# Side-chain replacements at a minibinder–kinase interface

The target is a kinase from Pseudomonadota, and the sequence used here may represent a single domain. Its binding site is formed mostly by loops and helices that place nonpolar surface beside polar and charged groups.

Target sequence: MSARIFNPDAYLQTPQGRIYTSERNAQAWEQLYRDLAAALKHADPARSRLYLVMGLQGGGKTHWIAQQEARSDSNVLFLDAALPARRHRQRAIGLAREHGIPVIGVWVQVTLELALSRNARRTGDELVPEAAIRSVFSMLEPPCTEEGFTDLMMMDATAAQADAAARTAQP

Starting minibinder of 79 residues: SEKEFRFSGGDPELDQFFNALADYYREAKAEGLSHDEAVEEALSENADGLLSFFIDAKLSAKAFNEFQEFLEELEKALS

Predicted starting complex, target first:
Amino acid sequence: MSARIFNPDAYLQTPQGRIYTSERNAQAWEQLYRDLAAALKHADPARSRLYLVMGLQGGGKTHWIAQQEARSDSNVLFLDAALPARRHRQRAIGLAREHGIPVIGVWVQVTLELALSRNARRTGDELVPEAAIRSVFSMLEPPCTEEGFTDLMMMDATAAQADAAARTAQP
Amino acid sequence: SEKEFRFSGGDPELDQFFNALADYYREAKAEGLSHDEAVEEALSENADGLLSFFIDAKLSAKAFNEFQEFLEELEKALS
């Protein structure tokens, strides 16, 4: 089995671009879960694994996945989505568990320090109160093994973005 | 109706995002959550998007404050 990438944004495409609504997002996820379940059903538990690649959109996740796909010695599946809290991850982890497929968490995120630093450079009406930024960060729940992950990888989005930029800067 | 209460801050992409958050807020209120609980639910379900808009400099203090005020008006309409 070859590598397969599942991304809810692919289900939101229209001829006019991505169109996001809560209803369309729910439908996108239901279709994604149907496709993921089918792929897990056909996966070899002894050779396959599922990577939940979580965190910041545009943080280099897609590029990192492409690198892993090119290097794959085994059948791998990728779920590429934000999944900011534990409740968002449980269905994918549960599906993989039902088929005996190990799940590896990959968390790609910017630091609170970077977000506060970028905000501090803003002026006037553009300056966001630090309490609001801290509140958004408090809502993010980094993955932990108690969720059912076999292994966890924590990635700084800045480092992942630098890898992607270095490759595009060569053209 | 409640659907006629739509946020419009002038940025179509951010407006689309904020109106999706408003739908989360409406659902939470319908389930009996307080205003503060429903706001927290809407924000936590979409924390990645909030951060993304912030990093891309599309989410300003003005825009965020306008949305918070909109949710207060929406609460009055739902009461």

All structures and effects of sequence changes are inferred by computation, not measured.

In the starting model, the binder's first helix lies against target Tyr20 and Ser22. Its second helix meets target Arg87 and His88 and a nonpolar surface that includes Val128, Val136 and Met139. A loop and the start of its third helix reach target Arg122 and Asp125. Each trial modifies the best design so far, the incumbent, and is compared with it. Residues belong to the binder unless assigned to the target.

## The loop and the first two helices

Trial 1 makes Ser60Asp in the loop, where serine only grazes target Arg122, Asp125, Glu126 and Val128. Incorporating it is predicted to leave affinity about the same, so the starting design remains the incumbent. Aspartate rests against target Glu126, where like charges may offset the closer contact.

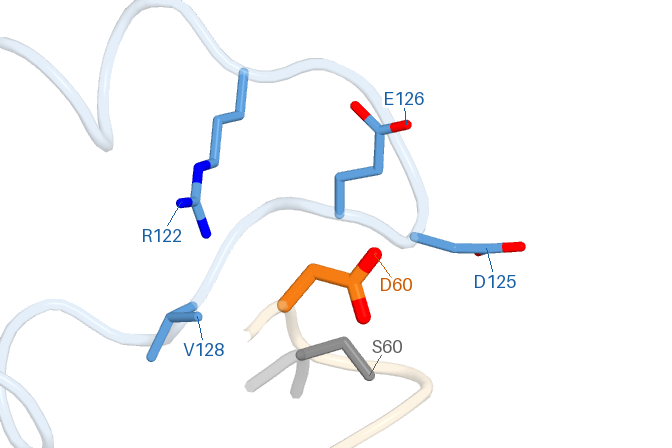
Ser60Asp beside target Arg122, Asp125, Glu126 and Val128, with the old side chain gray, the new one orange and target residues blue. In every panel, a dashed line is a polar contact in that particular model; the discussion ignores those that don't recur across predictions.

Trial 2 makes Leu59Ala at a loop residue whose backbone hydrogen-bonds to target Arg122. The modeled complex suggests little change in binding, and leucine stays. The bond to target Arg122 passes to the Ile55 backbone, Ala61 gains a backbone bond with target Leu127, and Glu27 takes over from Asp23 in bonding to target Ser22. These exchanges may roughly balance.

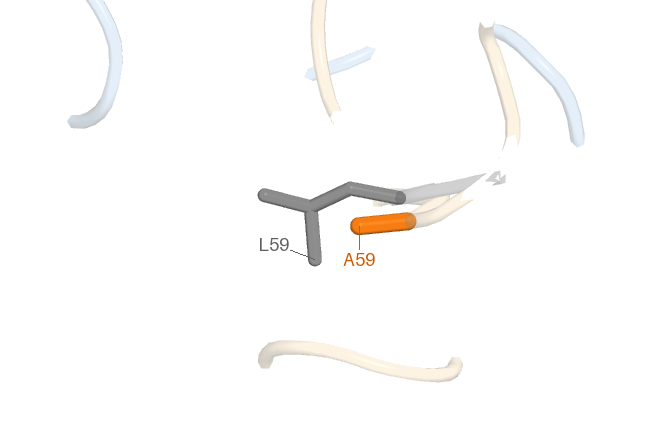
Leu59Ala, with no target residue near enough to draw.

Trial 3 makes Ile55Val in the second helix, where isoleucine lies against target Arg118. The predicted result is a loss of binding, and the replacement is dropped. The variant cannot be placed reliably, so poorer packing by the shorter side chain is only a conjecture.

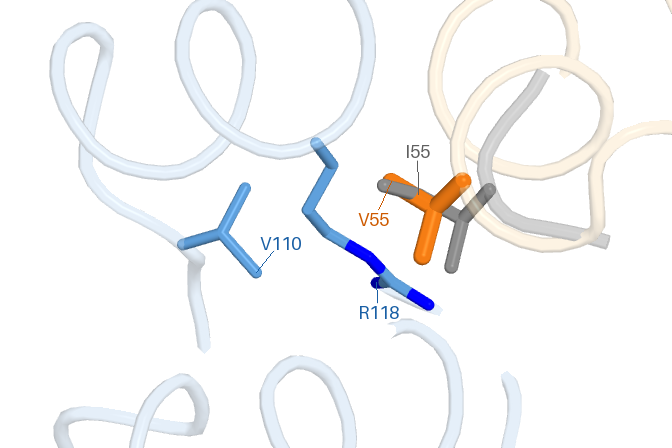
Ile55Val with target Val110 and Arg118.

Trial 4 makes Asp23Leu in the first helix, where aspartate touches and hydrogen-bonds to target Ser22. The variant behaves as a weaker binder in the prediction and is set aside. Its contacts are uncertain, but leucine's side chain cannot accept a hydrogen bond and probably suits the serine hydroxyl less well.

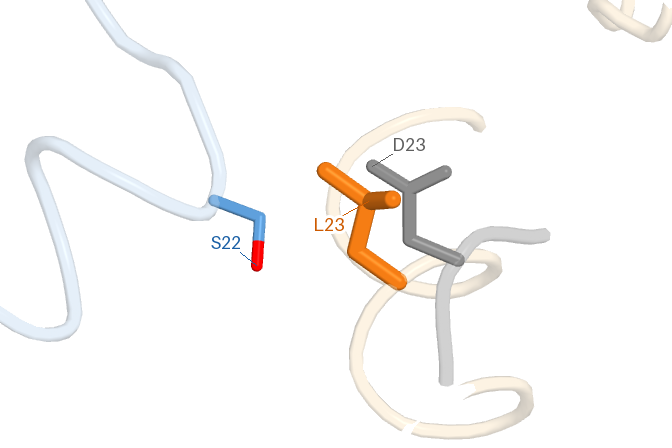
Asp23Leu with target Ser22.

Trial 5 makes Ser52Tyr in the second helix, where serine lightly brushes target Leu56 and Gln57. When it is introduced, predicted binding weakens, so serine stays. No dependable arrangement emerges; the aromatic ring may be too large for the space.

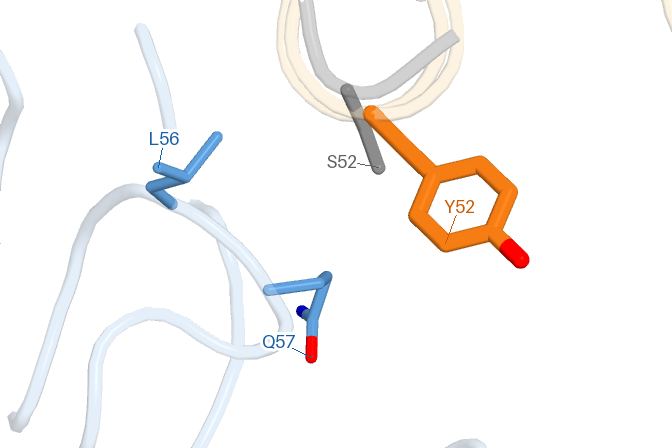
Ser52Tyr overlaid on the earlier design's pose, with target Leu56 and Gln57.

Trial 6 makes Gln16Val in the first helix, where glutamine hydrogen-bonds to the backbone of target Tyr20. With valine in place, the modeled binder plausibly binds worse, and the incumbent stands. The geometry is unresolved, but valine lacks glutamine's reach and amide group, a likely source of the loss.

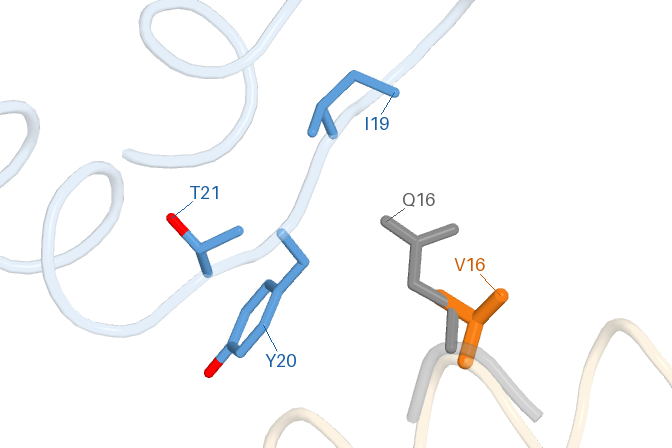
Gln16Val with target Ile19, Tyr20 and Thr21.

## The third helix and the polar contacts

Trial 7 makes Ala61Arg at the start of the third helix, whose backbone hydrogen-bonds to that of target Asp125. Incorporating it is predicted to boost affinity greatly, and the variant becomes the incumbent. Arginine keeps that bond and adds one to the backbone of target Leu127. Ser60 now bonds to target Asp125 and Glu27 to target Ser22, while the backbone bond to target Arg122 moves from Leu59 to Ile55. The longer side chain probably helps by reaching more of this target loop.

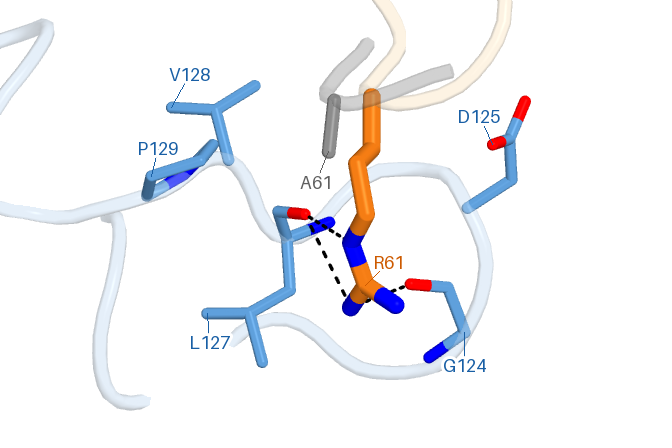
Ala61Arg with target Gly124, Asp125, Leu127, Val128 and Pro129.

Trial 8 makes Glu45Lys in the second helix, where glutamate forms a salt bridge with target Arg87 and a hydrogen bond with target His88. Modeling suggests much looser binding, so glutamate is retained. The new contacts cannot be assigned, but charge reversal probably turns attraction to the arginine into repulsion.

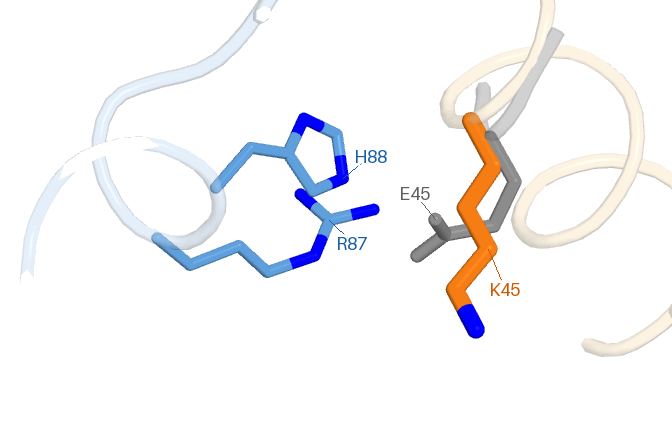
Glu45Lys with target Arg87 and His88.

Trial 9 combines Gln16Tyr + Asn46Phe + Ala57Gln. Gln16 lies against target Ile19 and Tyr20 and bonds to the latter's backbone. Asn46, in the second helix, also hydrogen-bonds to target Tyr20, while loop residue Ala57 grazes target Arg122 and Glu126. The prediction is a large loss of binding, and the set is discarded. No reliable placement is found. Exchanging hydrogen-bonding amides for bulky rings may be costly, but the individual effects cannot be separated.

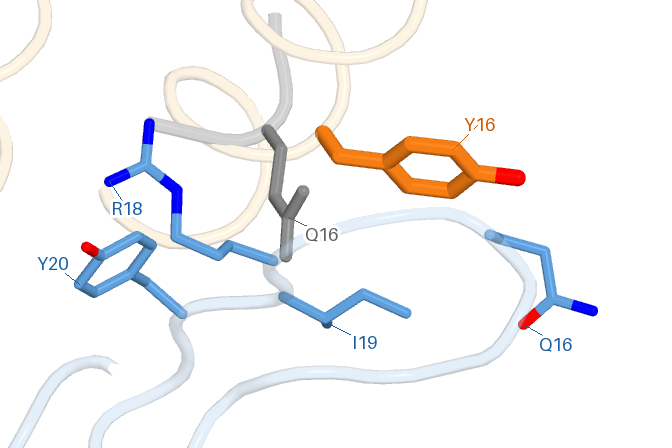
Binder Gln16Tyr with the target's own Gln16, Arg18, Ile19 and Tyr20.

Trial 10 combines Glu27Asn + Ala57Gly + Phe64Ala. Glu27, in the first helix, bonds to target Ser22; Ala57 skims target Arg122 and Glu126; and Phe64, in the third helix, rests on target Ala132. The variant is modeled as a severely compromised binder and is not kept. Asn27 preserves its bond, but Ala64 has no steady contact, and the bonds from Ile55 to target Arg122 and Ser60 to target Asp125 disappear. Lost aromatic packing and a more flexible loop could both contribute.

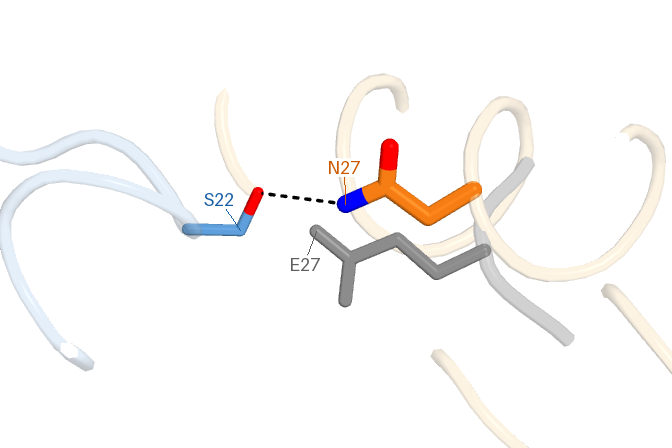
Glu27Asn with target Ser22.

## The second helix and its surroundings

Trial 11 makes Leu50Phe, where leucine contacts target Val136. When it enters the incumbent, predicted binding improves, and it is carried forward with Arg61. Phenylalanine spans target Ala132 and Val136, while Leu51 exchanges target Leu56 for Val136 and Leu140. The broader side chain appears to cover this nonpolar helix face more fully.

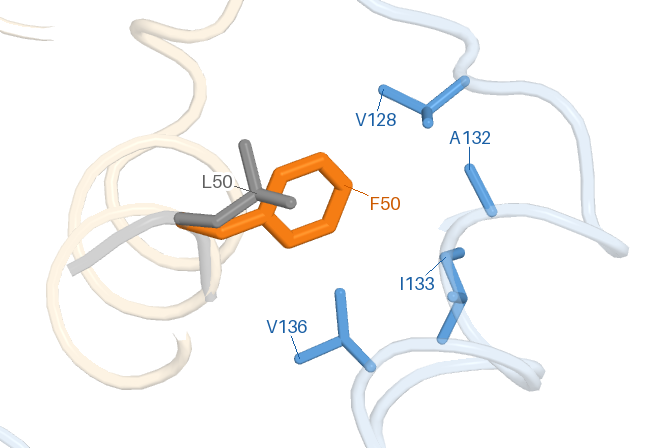
Leu50Phe with target Val128, Ala132, Ile133 and Val136.

Trial 12 combines Gly49Arg + Ile55Asp + Arg61Ile. Gly49 has no stable partner, Ile55 touches target Val110 and bonds through its backbone to target Arg122, and Arg61 engages target Asp125 and Leu127. With these replacements, the binder is expected to bind worse, and the incumbent stands. Arg49 forms a salt bridge with target Asp9 but approaches the like-charged target Arg18. Asp55 bonds to the backbone of target Gly58, and Ile61 lies against target Leu127 and Pro129. Repulsion or the loss of Arg61's bonds might matter, but this trial cannot assign the cause.

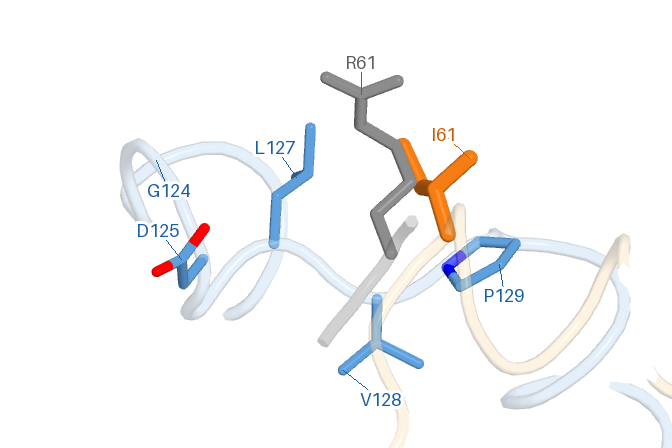
Arg61Ile with target Gly124, Asp125, Leu127, Val128 and Pro129.

Trial 13 makes Gly49Arg alone, at the position with no steady target contact. Incorporating it is predicted to reduce affinity, so glycine stays. Arginine again pairs with target Asp9 and also hydrogen-bonds to target Tyr20. These apparently favorable contacts do not explain the loss.

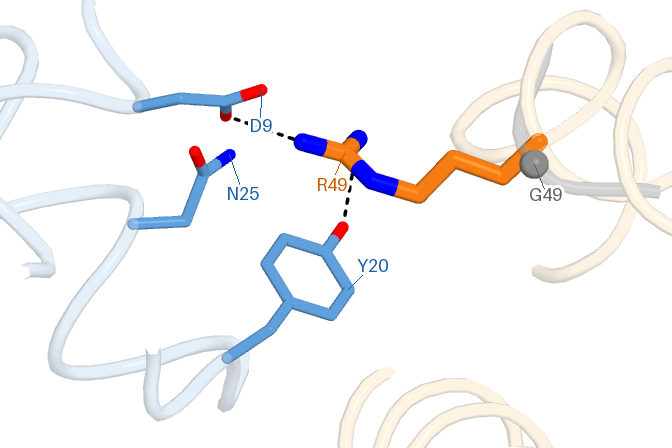
Gly49Arg with target Asp9, Tyr20 and Asn25.

Trial 14 combines Leu43Ile + Ala57Gly + Leu59Met. Leu43 contacts target Val136 and Met139, Ala57 brushes target Arg122 and Glu126, and Leu59 rests on target Val128. The modeled complex suggests much looser binding, and none is kept. Ile43 retains only target Met139, Gly57 grazes target Arg122, and Met59 scarcely reaches target Glu126 and Val128. Thinner nonpolar packing is a possible cause.

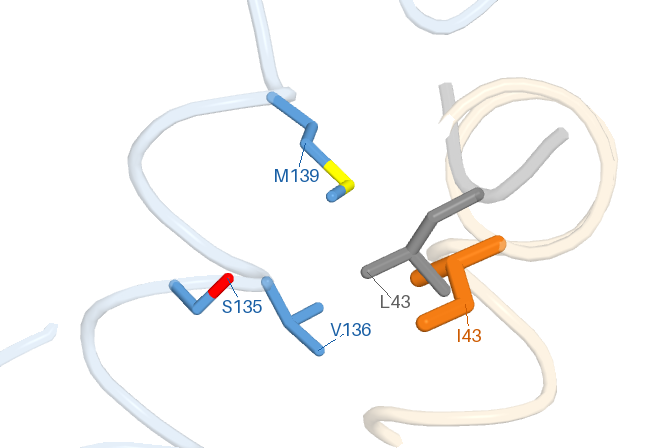
Leu43Ile with target Ser135, Val136 and Met139.

Trial 15 isolates Leu43Ile, again replacing the leucine against target Val136 and Met139. The predicted result is a loss of binding, and leucine stays. Contact with target Val136 again disappears, suggesting that isoleucine's branching fits this pose less well. The loss is smaller than in trial 14, so the loop replacements probably contributed there.

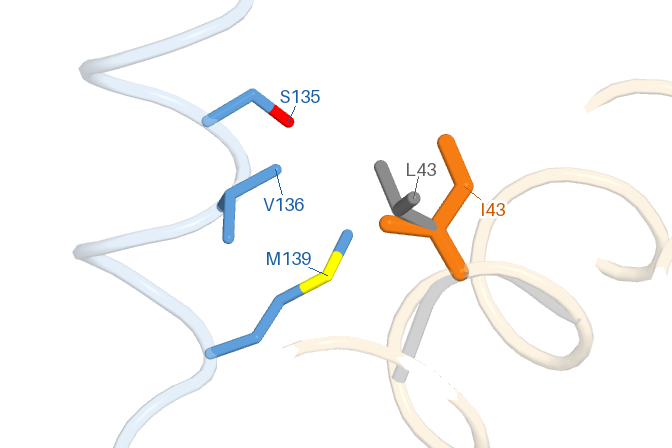
Leu43Ile alone, with target Ser135, Val136 and Met139.

Trial 16 combines Phe54Leu + Ile55Asp + Arg61Ile. Phe54 sits among target Ala115, Asn119, Arg122, Val128 and Ile133, Ile55 touches target Val110, and both backbones bond to target Arg122. Arg61 bonds to target Asp125 and Leu127. The variant behaves as a greatly improved binder in the prediction and becomes the incumbent.

The binder shifts on the target. Leu54 meets target Val128 and Ala132, Asp55 makes only glancing contacts, and Ile61 covers target Leu127 and Pro129. In the first helix, Glu13 gains a salt bridge with target Arg18, Gln16 reaches target Thr21, and Phe17 meets target Tyr20. Some contacts lapse, including Leu43's packing against target Met139. The smaller residue at 54 may let the binder settle differently, although no replacement can be credited alone.

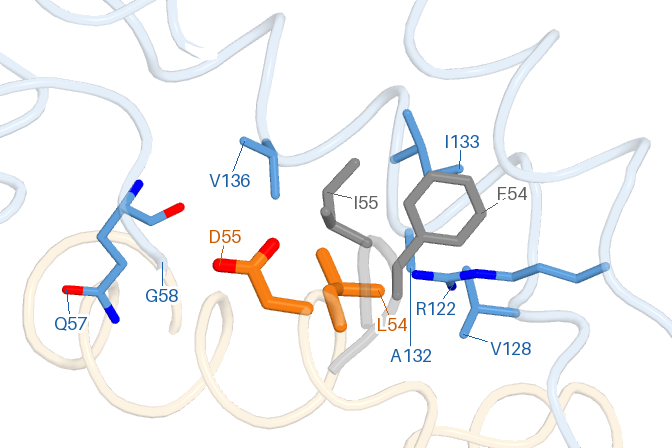
Phe54Leu + Ile55Asp with target Gln57, Gly58, Arg122, Val128, Ala132, Ile133 and Val136.

Trial 17 combines Phe5Arg + Leu43Ile + Gly49Arg. Loop residue Phe5 has no steady target contact, Leu43 now only grazes target Ser135 and Met139, and Gly49 brushes target Arg18 and Tyr20. When these are introduced, predicted binding is essentially unchanged, and the incumbent stays. Arg5 finds no partner, Ile43 contacts target Met139, and Arg49 lies against target Tyr20 and the like-charged Arg18. The shifted pose may accommodate replacements that were unfavorable earlier, or their effects may cancel within the set.

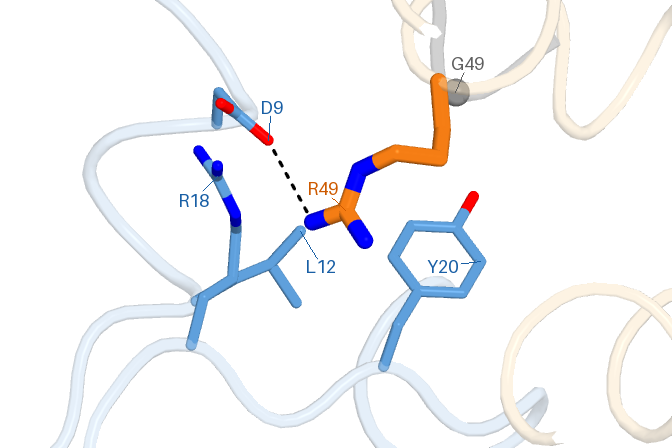
Gly49Arg with target Asp9, Leu12, Arg18 and Tyr20.

## The interface as a whole

The best design is that of trial 16, which differs from the start by Leu50Phe + Phe54Leu + Ile55Asp + Ala61Ile. It is predicted to bind far better than the starting design, with a confidently modeled interface.

Final sequence: SEKEFRFSGGDPELDQFFNALADYYREAKAEGLSHDEAVEEALSENADGFLSFLDDAKLSIKAFNEFQEFLEELEKALS

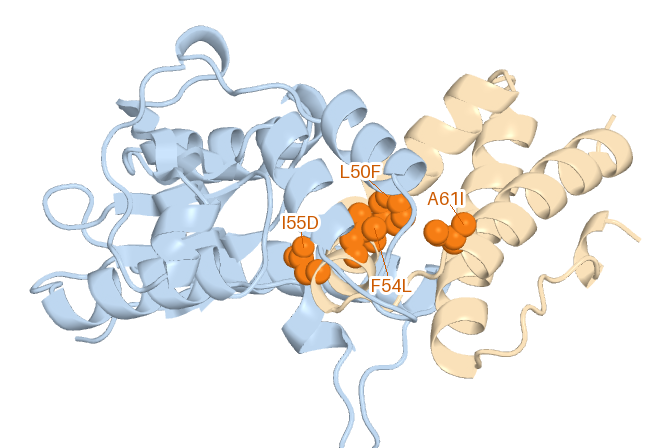
The final complex, with the target pale blue, the binder pale orange and side chains that differ from the start as orange spheres.

Around target Tyr20 and Ser22, the predictions favor hydrogen-bonding side chains: Gln16, Asp23 and, on less direct evidence, Asn46. They also favor acidic residues near the target's arginines, with Glu41 and Glu45 beside target Arg87 and His88, and Glu13 opposite target Arg18.

Along the target surface from Leu127 to Val136, they favor nonpolar side chains of suitable shape. Phenylalanine is preferred to leucine at 50, with Leu51, Leu59 and Phe64 supplying further packing. Leu54, Asp55 and Ile61 are supported as a set.

The predictions argue against a positive charge at 45, valine at 16, leucine at 23 and a bulky ring at 52. Valine at 55, isoleucine at 43 and arginine at 49 are each unfavorable before the pose shifts, but the last two are tolerated in a combination afterward, so such preferences should be rechecked whenever the binder moves.